# A nanobody against Mycolicibacterium DNA ligase

The target was the ATP-dependent DNA ligase of Mycolicibacterium.

Target sequence: MRATTEAVIVGAFAGHRGEVGTLVLAAHDEAGQLVLLGQVGTGFSGAERRRLATLLAGTEVSAPPVAVGASMSGVQWFKPRYVGEVAYREYHAGKGLRHASWKGLRSEPASGVCLPRDAGAAPG

Starting nanobody, numbered sequentially rather than by an antibody scheme: QVQLQESGGGLVQPGGSLRLSCAASGSISGFRSVGWYRQDPGKGRELVALIKMFGTTKYAGSVKGRFTISRDNAKNTVYLEMSSLKPEDTAVYYCNANRNRGGGGTEDFWGQGTQVTVSS

Modelled complex:
């Protein structure tokens, strides 16, 4: 059984056919800043990908809503409005989610979505 | 770098139809938008139609209902189906593709243009 976390959708890559492909995800750190959480590329039906395209339409932005490195060309960025849930194995700060799988949209407000426990943090 | 090449322009009578094509030298599936602008002599370029990365379209009011933009990502090609053409549609039509940069901002790529003339 894998852990789950809520995550804010902040971007997407296109798949090979031009559909919504891999999602770029974010969450708030302890300072309340929205930061990269990871990406998720599996766990979507075709119908879910079409629903996401419709839902995210009209929220496109040209500037990333989180700090990103220089090499994320090809991402369409979105206002940090919609929340989903992902299953994953571990989260490592600076590296992101490992083995993420999409579990669906959720109705929680994006402002309340926080980073999961950093597997690389010291115990205690 | 992506190169864009338009085709399909020409002379047509009022009420006629044309299909413009824009072939890209590389993948267009990851572009923020692809589309068409046009330019009359002595004027700036104006948007005609575009299609966003995930399929949402936008049209200039003057062409809405008469023109249809589409794309074929497997062929890296964008189309503009023009019907019910009017003399005021006469212009050079330019293909545009727009891409997000990794560090922020955007890049534009333009074709060289194709002439459409609507005249008796």
């Amino acid at each position: 059984m894998r852990a789950t976390t809520e995550a804010v959708i902040v971007g997407a890559f296109a798949g090979h056919r031009g559909e919504v492909g891999t999602l770029v995800l974010a969450a708030h750190d302890e300072a309340g800043q929205l930061v990269l959480l990871g990406q998720v590329g599996t766990g979507f039906s075709g119908a879910e990908r079409r629903r996401l395209a419709t839902l995210l339409a009209g929220t496109e932005v040209s500037a990333p809503p989180v700090a990103v490195g220089a090499s994320m060309s090809g991402v369409q960025w979105f206002k940090p409005r919609y929340v989903g849930e992902v299953a994953y194995r571990e989260y490592h700060a600076g590296k992101g989610l490992r083995h993420a799988s999409w579990k669906g949209l959720r109705s929680e407000p994006a402002s309340g979505v926080c980073l999961p426990r950093d597997a690389g943090a010291a115990p205690g | 770098q992506v190169q864009l090449q338009e085709s399909g322009g020409g002379l047509v009578q009022p009420g006629g139809s044309l299909r413009l094509s824009c072939a890209a030298s590389g993948s267009i599936s990851g572009f923020r938008s692809v589309g068409w602008y046009r330019q009359d002599p002595g004027k700036g370029r104006e948007l005609v139609a575009l299609i966003k990365m995930f399929g949402t379209t936008k049209y200039a009011g003057s062409v809405k209902g008469r023109f249809t933009i589409s794309r074929d990502n497997a062929k890296n090609t964008v189309y503009l189906e023009m019907s019910s053409l009017k003399p005021e549609d006469t212009a050079v039509y330019y293909c545009n593709a727009n891409r997000n940069r990794g560090g922020g901002g955007t890049e534009d790529f333009w074709g060289q243009g194709t002439q459409v003339t609507v005249s008796s």

Every structure and every verdict on binding here came from computation, not measurement.

## CDR3 and the target loop at G74

The first step made the replacement R99→F in the binder's CDR3. Compared with the starting design, its predicted binding was judged better. R99 had made no consistent contact, whereas F99 lay against target G74, and binder K52 also gained close contact with target E60. Glycine leaves its backbone exposed, which probably suited a flat ring better than a flexible, charged chain. This variant became the parent, the design on which further replacements were made.

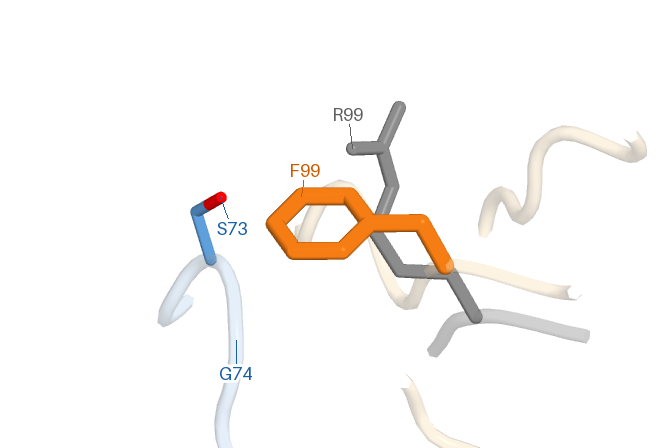
R99→F beside target S73 and G74, with the old side chain in gray, the new one in orange and target residues in blue. Each close-up shows one of several predicted models, with close polar atoms joined by dashes; the text goes by what most predictions agree on, which may be fewer bonds.

## CDR2 and the neighbouring loops

The next step, F54→L in CDR2, was predicted to make the binder stick far less tightly. F54 had nestled among target A12, F13, A14, E19, V20, Q76 and F78, a largely nonpolar patch of strand and loop residues. With leucine, the binder could not be placed reliably. Hydrophobicity alone was apparently insufficient without the ring's size and shape.

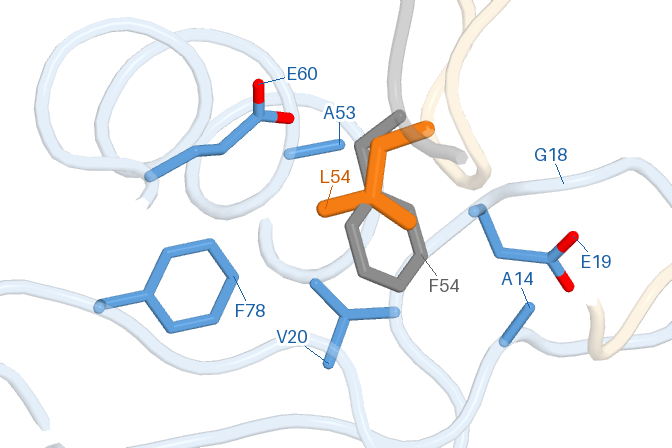
F54→L with target A14, G18, E19, V20, A53, E60 and F78.

When S29→N and G30→A in CDR1, F54→Q in CDR2 and G103→E in CDR3 were introduced together, predicted binding was greatly weakened. In the parent, S29 had skimmed target A14, G15, H16 and G18, G30 had brushed target A14 and G74, and G103 had lacked a regular partner. No dependable complex emerged. A polar amide in place of the F54 ring was a plausible cause, though the replacements could not be separated.

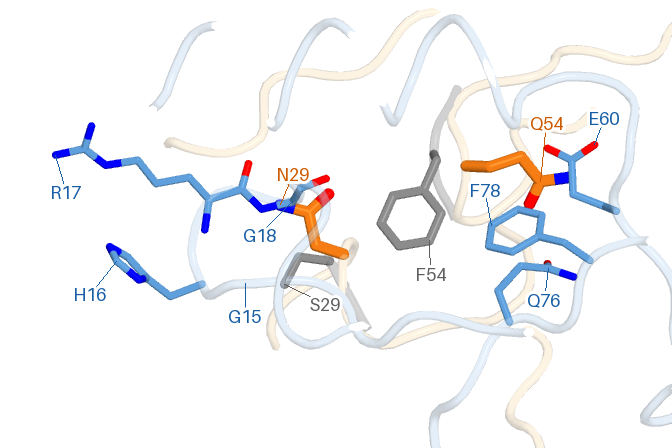
F54→Q and S29→N, overlaid on the parent's pose, with target G15, H16, R17, G18, E60, Q76 and F78.

In the model, F54→S alone appeared to leave the binder far worse at binding the target. Its position on the ligase became uncertain, presumably because a small, polar serine could not cover the surface that phenylalanine had occupied.

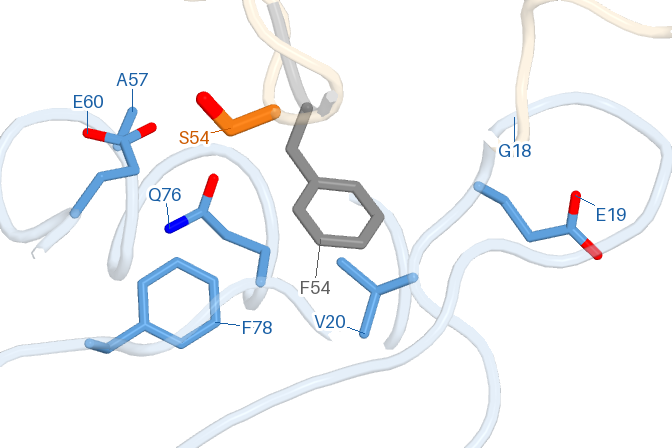
F54→S, overlaid on the parent's pose, with target G18, E19, V20, A57, E60, Q76 and F78.

The CDR2 variant K52→H was compared with the parent, and its predicted binding was judged far worse. K52 had rested against target E60, its salt-bridge partner in the starting design, while the variant found no convincing arrangement. Histidine is shorter and mostly uncharged, so it probably offered the acidic side chain neither reach nor attraction.

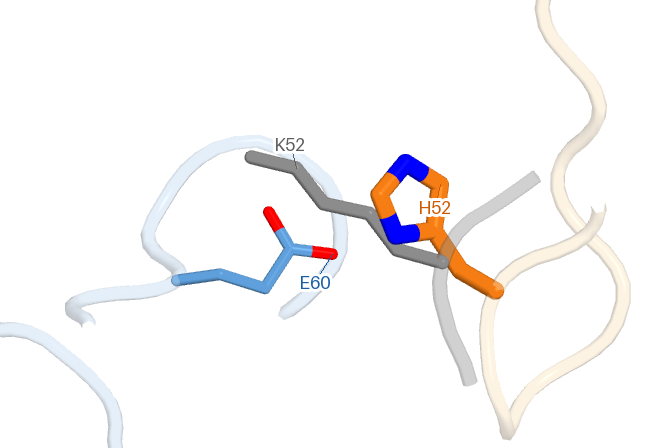
K52→H with target E60.

Together, F54→W, T56→L, N100→T and R101→Y were predicted to loosen the binder's hold greatly. Besides altering the F54 ring, this step removed the hydroxyl of T56, a residue that had hydrogen-bonded to target E60. In CDR3, N100 had bonded to the backbone of target G74 and V75, and R101 had grazed target S73. The variant had no trustworthy placement, and no single replacement could be blamed.

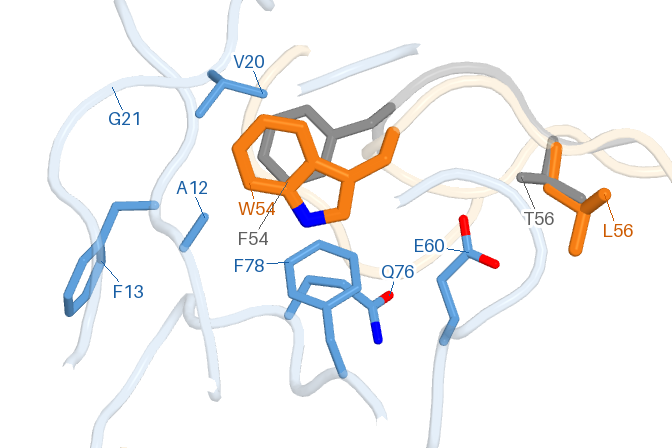
F54→W and T56→L, overlaid on the parent's pose, with target A12, F13, V20, G21, E60, Q76 and F78.

## CDR3, CDR1 and the target's loops

When N100→I was introduced into the parent, predicted binding was left essentially unchanged. The main-chain hydrogen bond to target G74 survived, as it needed no particular side chain. I100 lost the bond to target V75 but leaned on target Q76. Elsewhere, binder G102 gained a backbone hydrogen bond to target S73, and binder K52 lost its packing against target E60. Gains and losses seemed to cancel, and the parent kept N100.

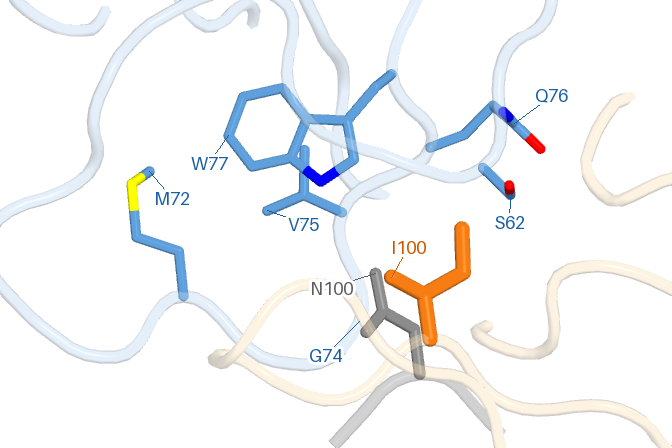
N100→I with target S62, M72, G74, V75, Q76 and W77.

In the model, S29→L in CDR1 appeared to leave the binder better at binding. Serine had only skirted the target stretch from A14 to G18, whereas leucine settled against target H16. The added nonpolar contact with the histidine ring probably explained the gain, which came even though binder K52 lost its packing against target E60. L29 joined F99 in the new parent.

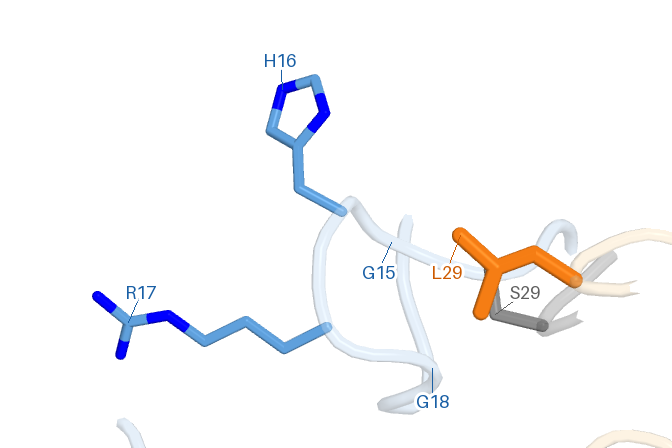
S29→L with target G15, H16, R17 and G18.

A variant carrying G30→I, T56→G, R101→H and G104→Y was set against that parent, and its predicted binding was judged better. Binder positions 30 and 101 still only brushed target G74 and S73, respectively. Position 56 lost a faint contact with target A57, and position 104 lost equally faint ones with target P64 and V68, so the replaced residues' own contacts did not explain the gain.

The loops may instead have shifted: binder L29 now also met target G18, and binder N100 traded its hydrogen bond to the backbone of target V75 for one to that of target S62. All four replacements were carried forward.

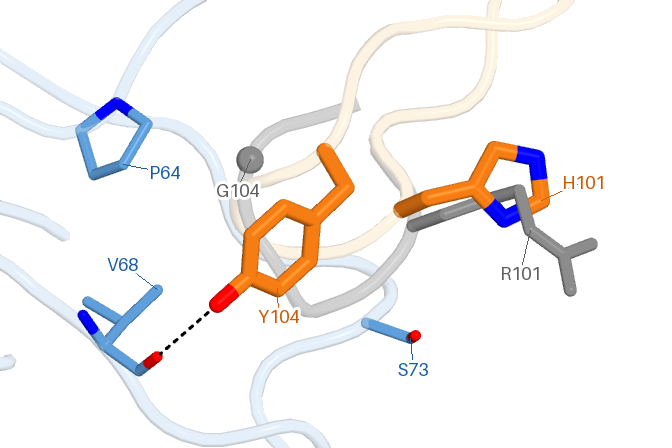
G104→Y and R101→H with target P64, V68 and S73.

## The target's strands and the region around E60 and S62

F54→Y was predicted to make the binder stick far less tightly. Tyrosine added only a hydroxyl, yet the seat among target A12, F13, V20, F78 and their neighbours gave way to an ill-defined complex. The site may have lacked either room or a hydrogen-bond partner for that group.

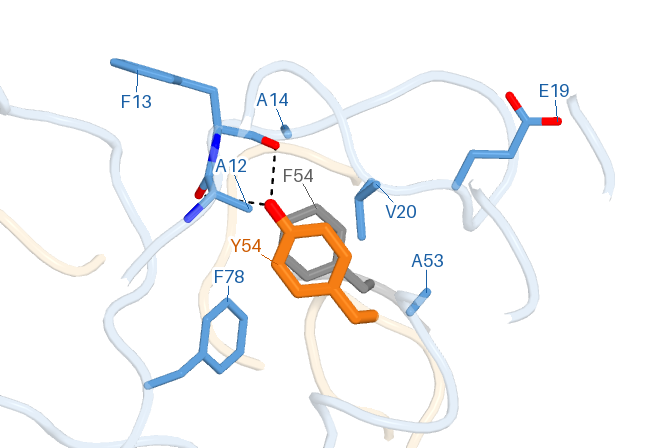
F54→Y with target A12, F13, A14, E19, V20, A53 and F78.

When T106→F was introduced into CDR3, computed binding was greatly weakened. Threonine had lightly touched target S62, and phenylalanine pressed against it, while binder R32 switched from packing against that serine to hydrogen-bonding with it. These contacts did not account for so large a loss, but they showed that closer contact need not mean a better design.

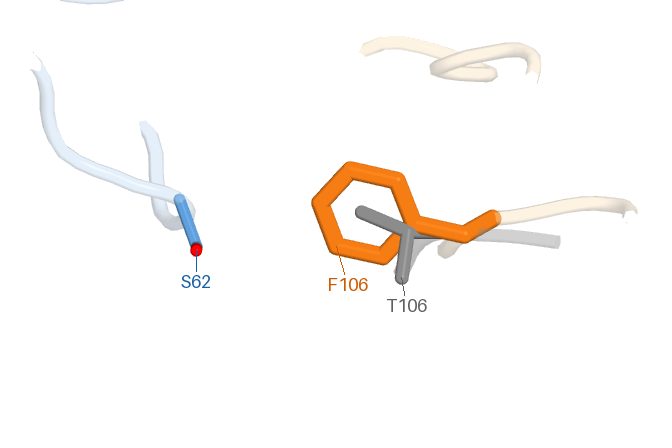
T106→F with target S62.

In the model, the combination of I30→L, K52→N, F54→Y and N100→S appeared to leave the binder far worse at binding. In the parent, I30 had grazed target G74, K52 had both packing contact and a salt bridge with target E60, and N100 had bonded to the backbone of target S62 and G74. The variant could not be positioned with any certainty. F54→Y had been severely unfavorable alone and may have sufficed here.

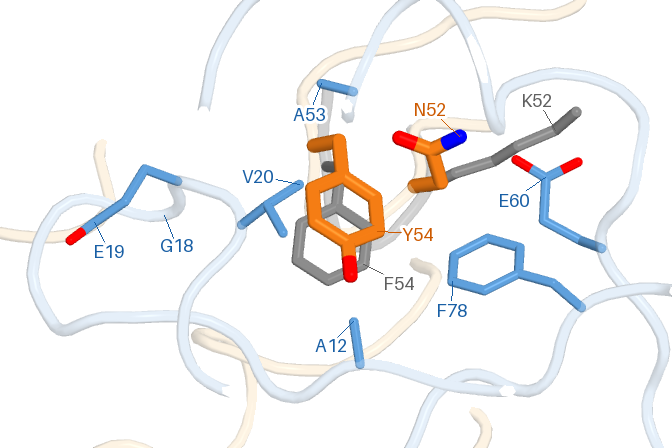
F54→Y and K52→N, overlaid on the parent's pose, with target A12, G18, E19, V20, A53, E60 and F78.

## The loops facing target H16 and V68 to V75

The CDR3 variant Y104→L was compared with the parent, and its predicted binding was judged equivalent. Tyrosine had held no lasting contact, and leucine only just reached target A70, which suggested that this side chain contributed little. Y104 was retained.

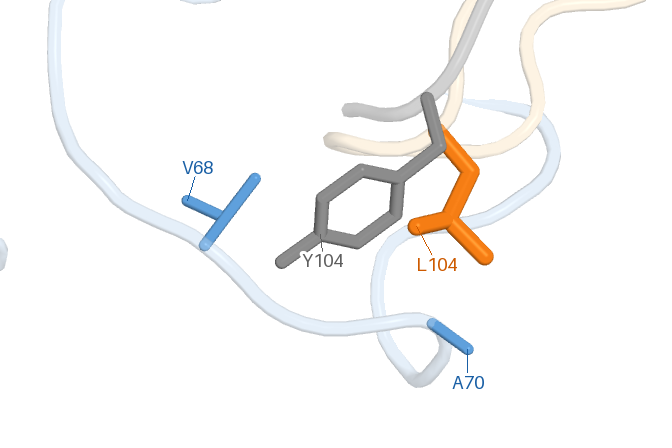
Y104→L with target V68 and A70.

Put simply, L29→G was expected to make the binder stick less tightly. Leucine's contacts with target H16 and G18 gave way to a glancing touch on target A14, and the return of binder N100's hydrogen bond to target V75 did not compensate. Like the earlier comparison with serine, this suggested that position 29 needed enough side chain to reach the loop.

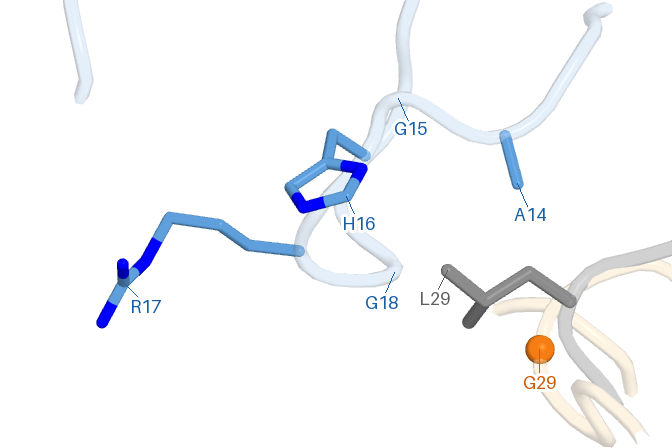
L29→G with target A14, G15, H16, R17 and G18.

When G102→W was introduced into CDR3, predicted binding fell sharply. Glycine had lain within light contact of target P64, V68, M72, S73, V75 and W77, and the tryptophan variant yielded no credible complex. The indole may have been too large for that space, or the loop may have needed glycine's backbone freedom.

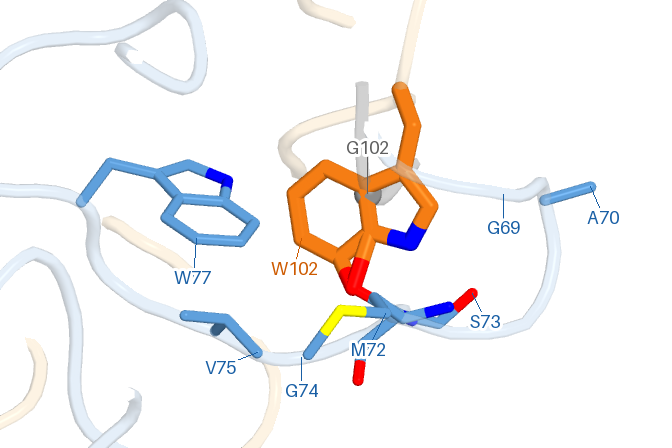
G102→W with target G69, A70, M72, S73, G74, V75 and W77.

In the model, F99→L appeared to leave the binder no better or worse at binding. Phenylalanine had lain against target S73 and G74, which leucine merely skimmed. In possible compensation, the backbone of binder H101 formed hydrogen bonds with target S71 and M72, and binder Y104 came to rest on target S71. The parent kept F99.

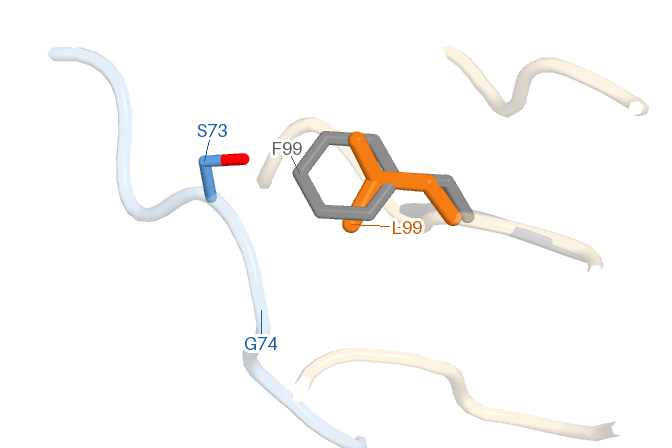
F99→L with target S73 and G74.

A variant combining I30→L, F54→L, F99→Y and G102→N was weighed against the parent, and its predicted binding was judged far worse. Binder I30, F99 and G102 had all faced the target loop around S73 and G74, while F54 had occupied the nonpolar patch. No reliable binding mode remained. F54→L had caused a similar loss in an earlier parent, so the other replacements could not be judged individually.

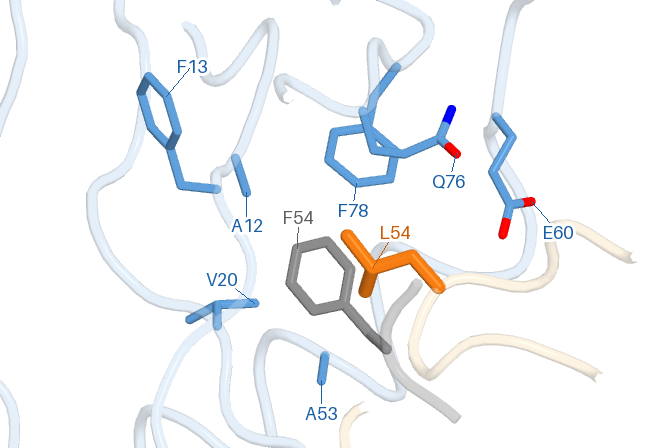
F54→L with target A12, F13, V20, A53, E60, Q76 and F78.

## The interface as a whole

The best design carried S29→L, G30→I, T56→G, R99→F, R101→H and G104→Y. It was predicted to bind far better than the starting nanobody, although confidence in its modelled interface was only moderate.

Final sequence: QVQLQESGGGLVQPGGSLRLSCAASGSILIFRSVGWYRQDPGKGRELVALIKMFGGTKYAGSVKGRFTISRDNAKNTVYLEMSSLKPEDTAVYYCNANFNHGGYGTEDFWGQGTQVTVSS

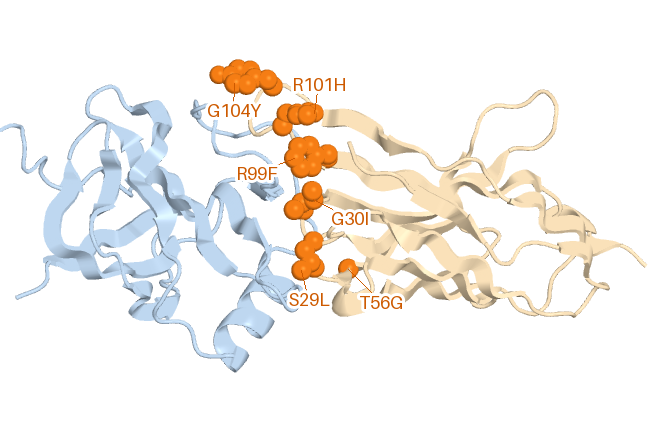
The whole final complex, with the target in pale blue, the binder in pale orange and side chains that differ from the start as orange spheres.

Above all, the predictions favored phenylalanine at binder position 54, set into the patch around target A12, F13, V20 and F78. Beside it they favored a long, positively charged lysine at 52, facing target E60. Binder M53, against target A14 and Q76, and binder R32, against target S62, also formed part of the interface but were never varied.

Around this core, the predictions favored leucine over a small residue at binder position 29, opposite target H16, and a hydrophobic side chain at 99, where phenylalanine and leucine did about equally well. Binder position 100 accepted asparagine or isoleucine, both of which kept the main-chain bond to target G74. The binder replacements to avoid, on the same computed evidence, were leucine, serine or even tyrosine at 54, histidine at 52, and bulky aromatic side chains in place of G102 or T106.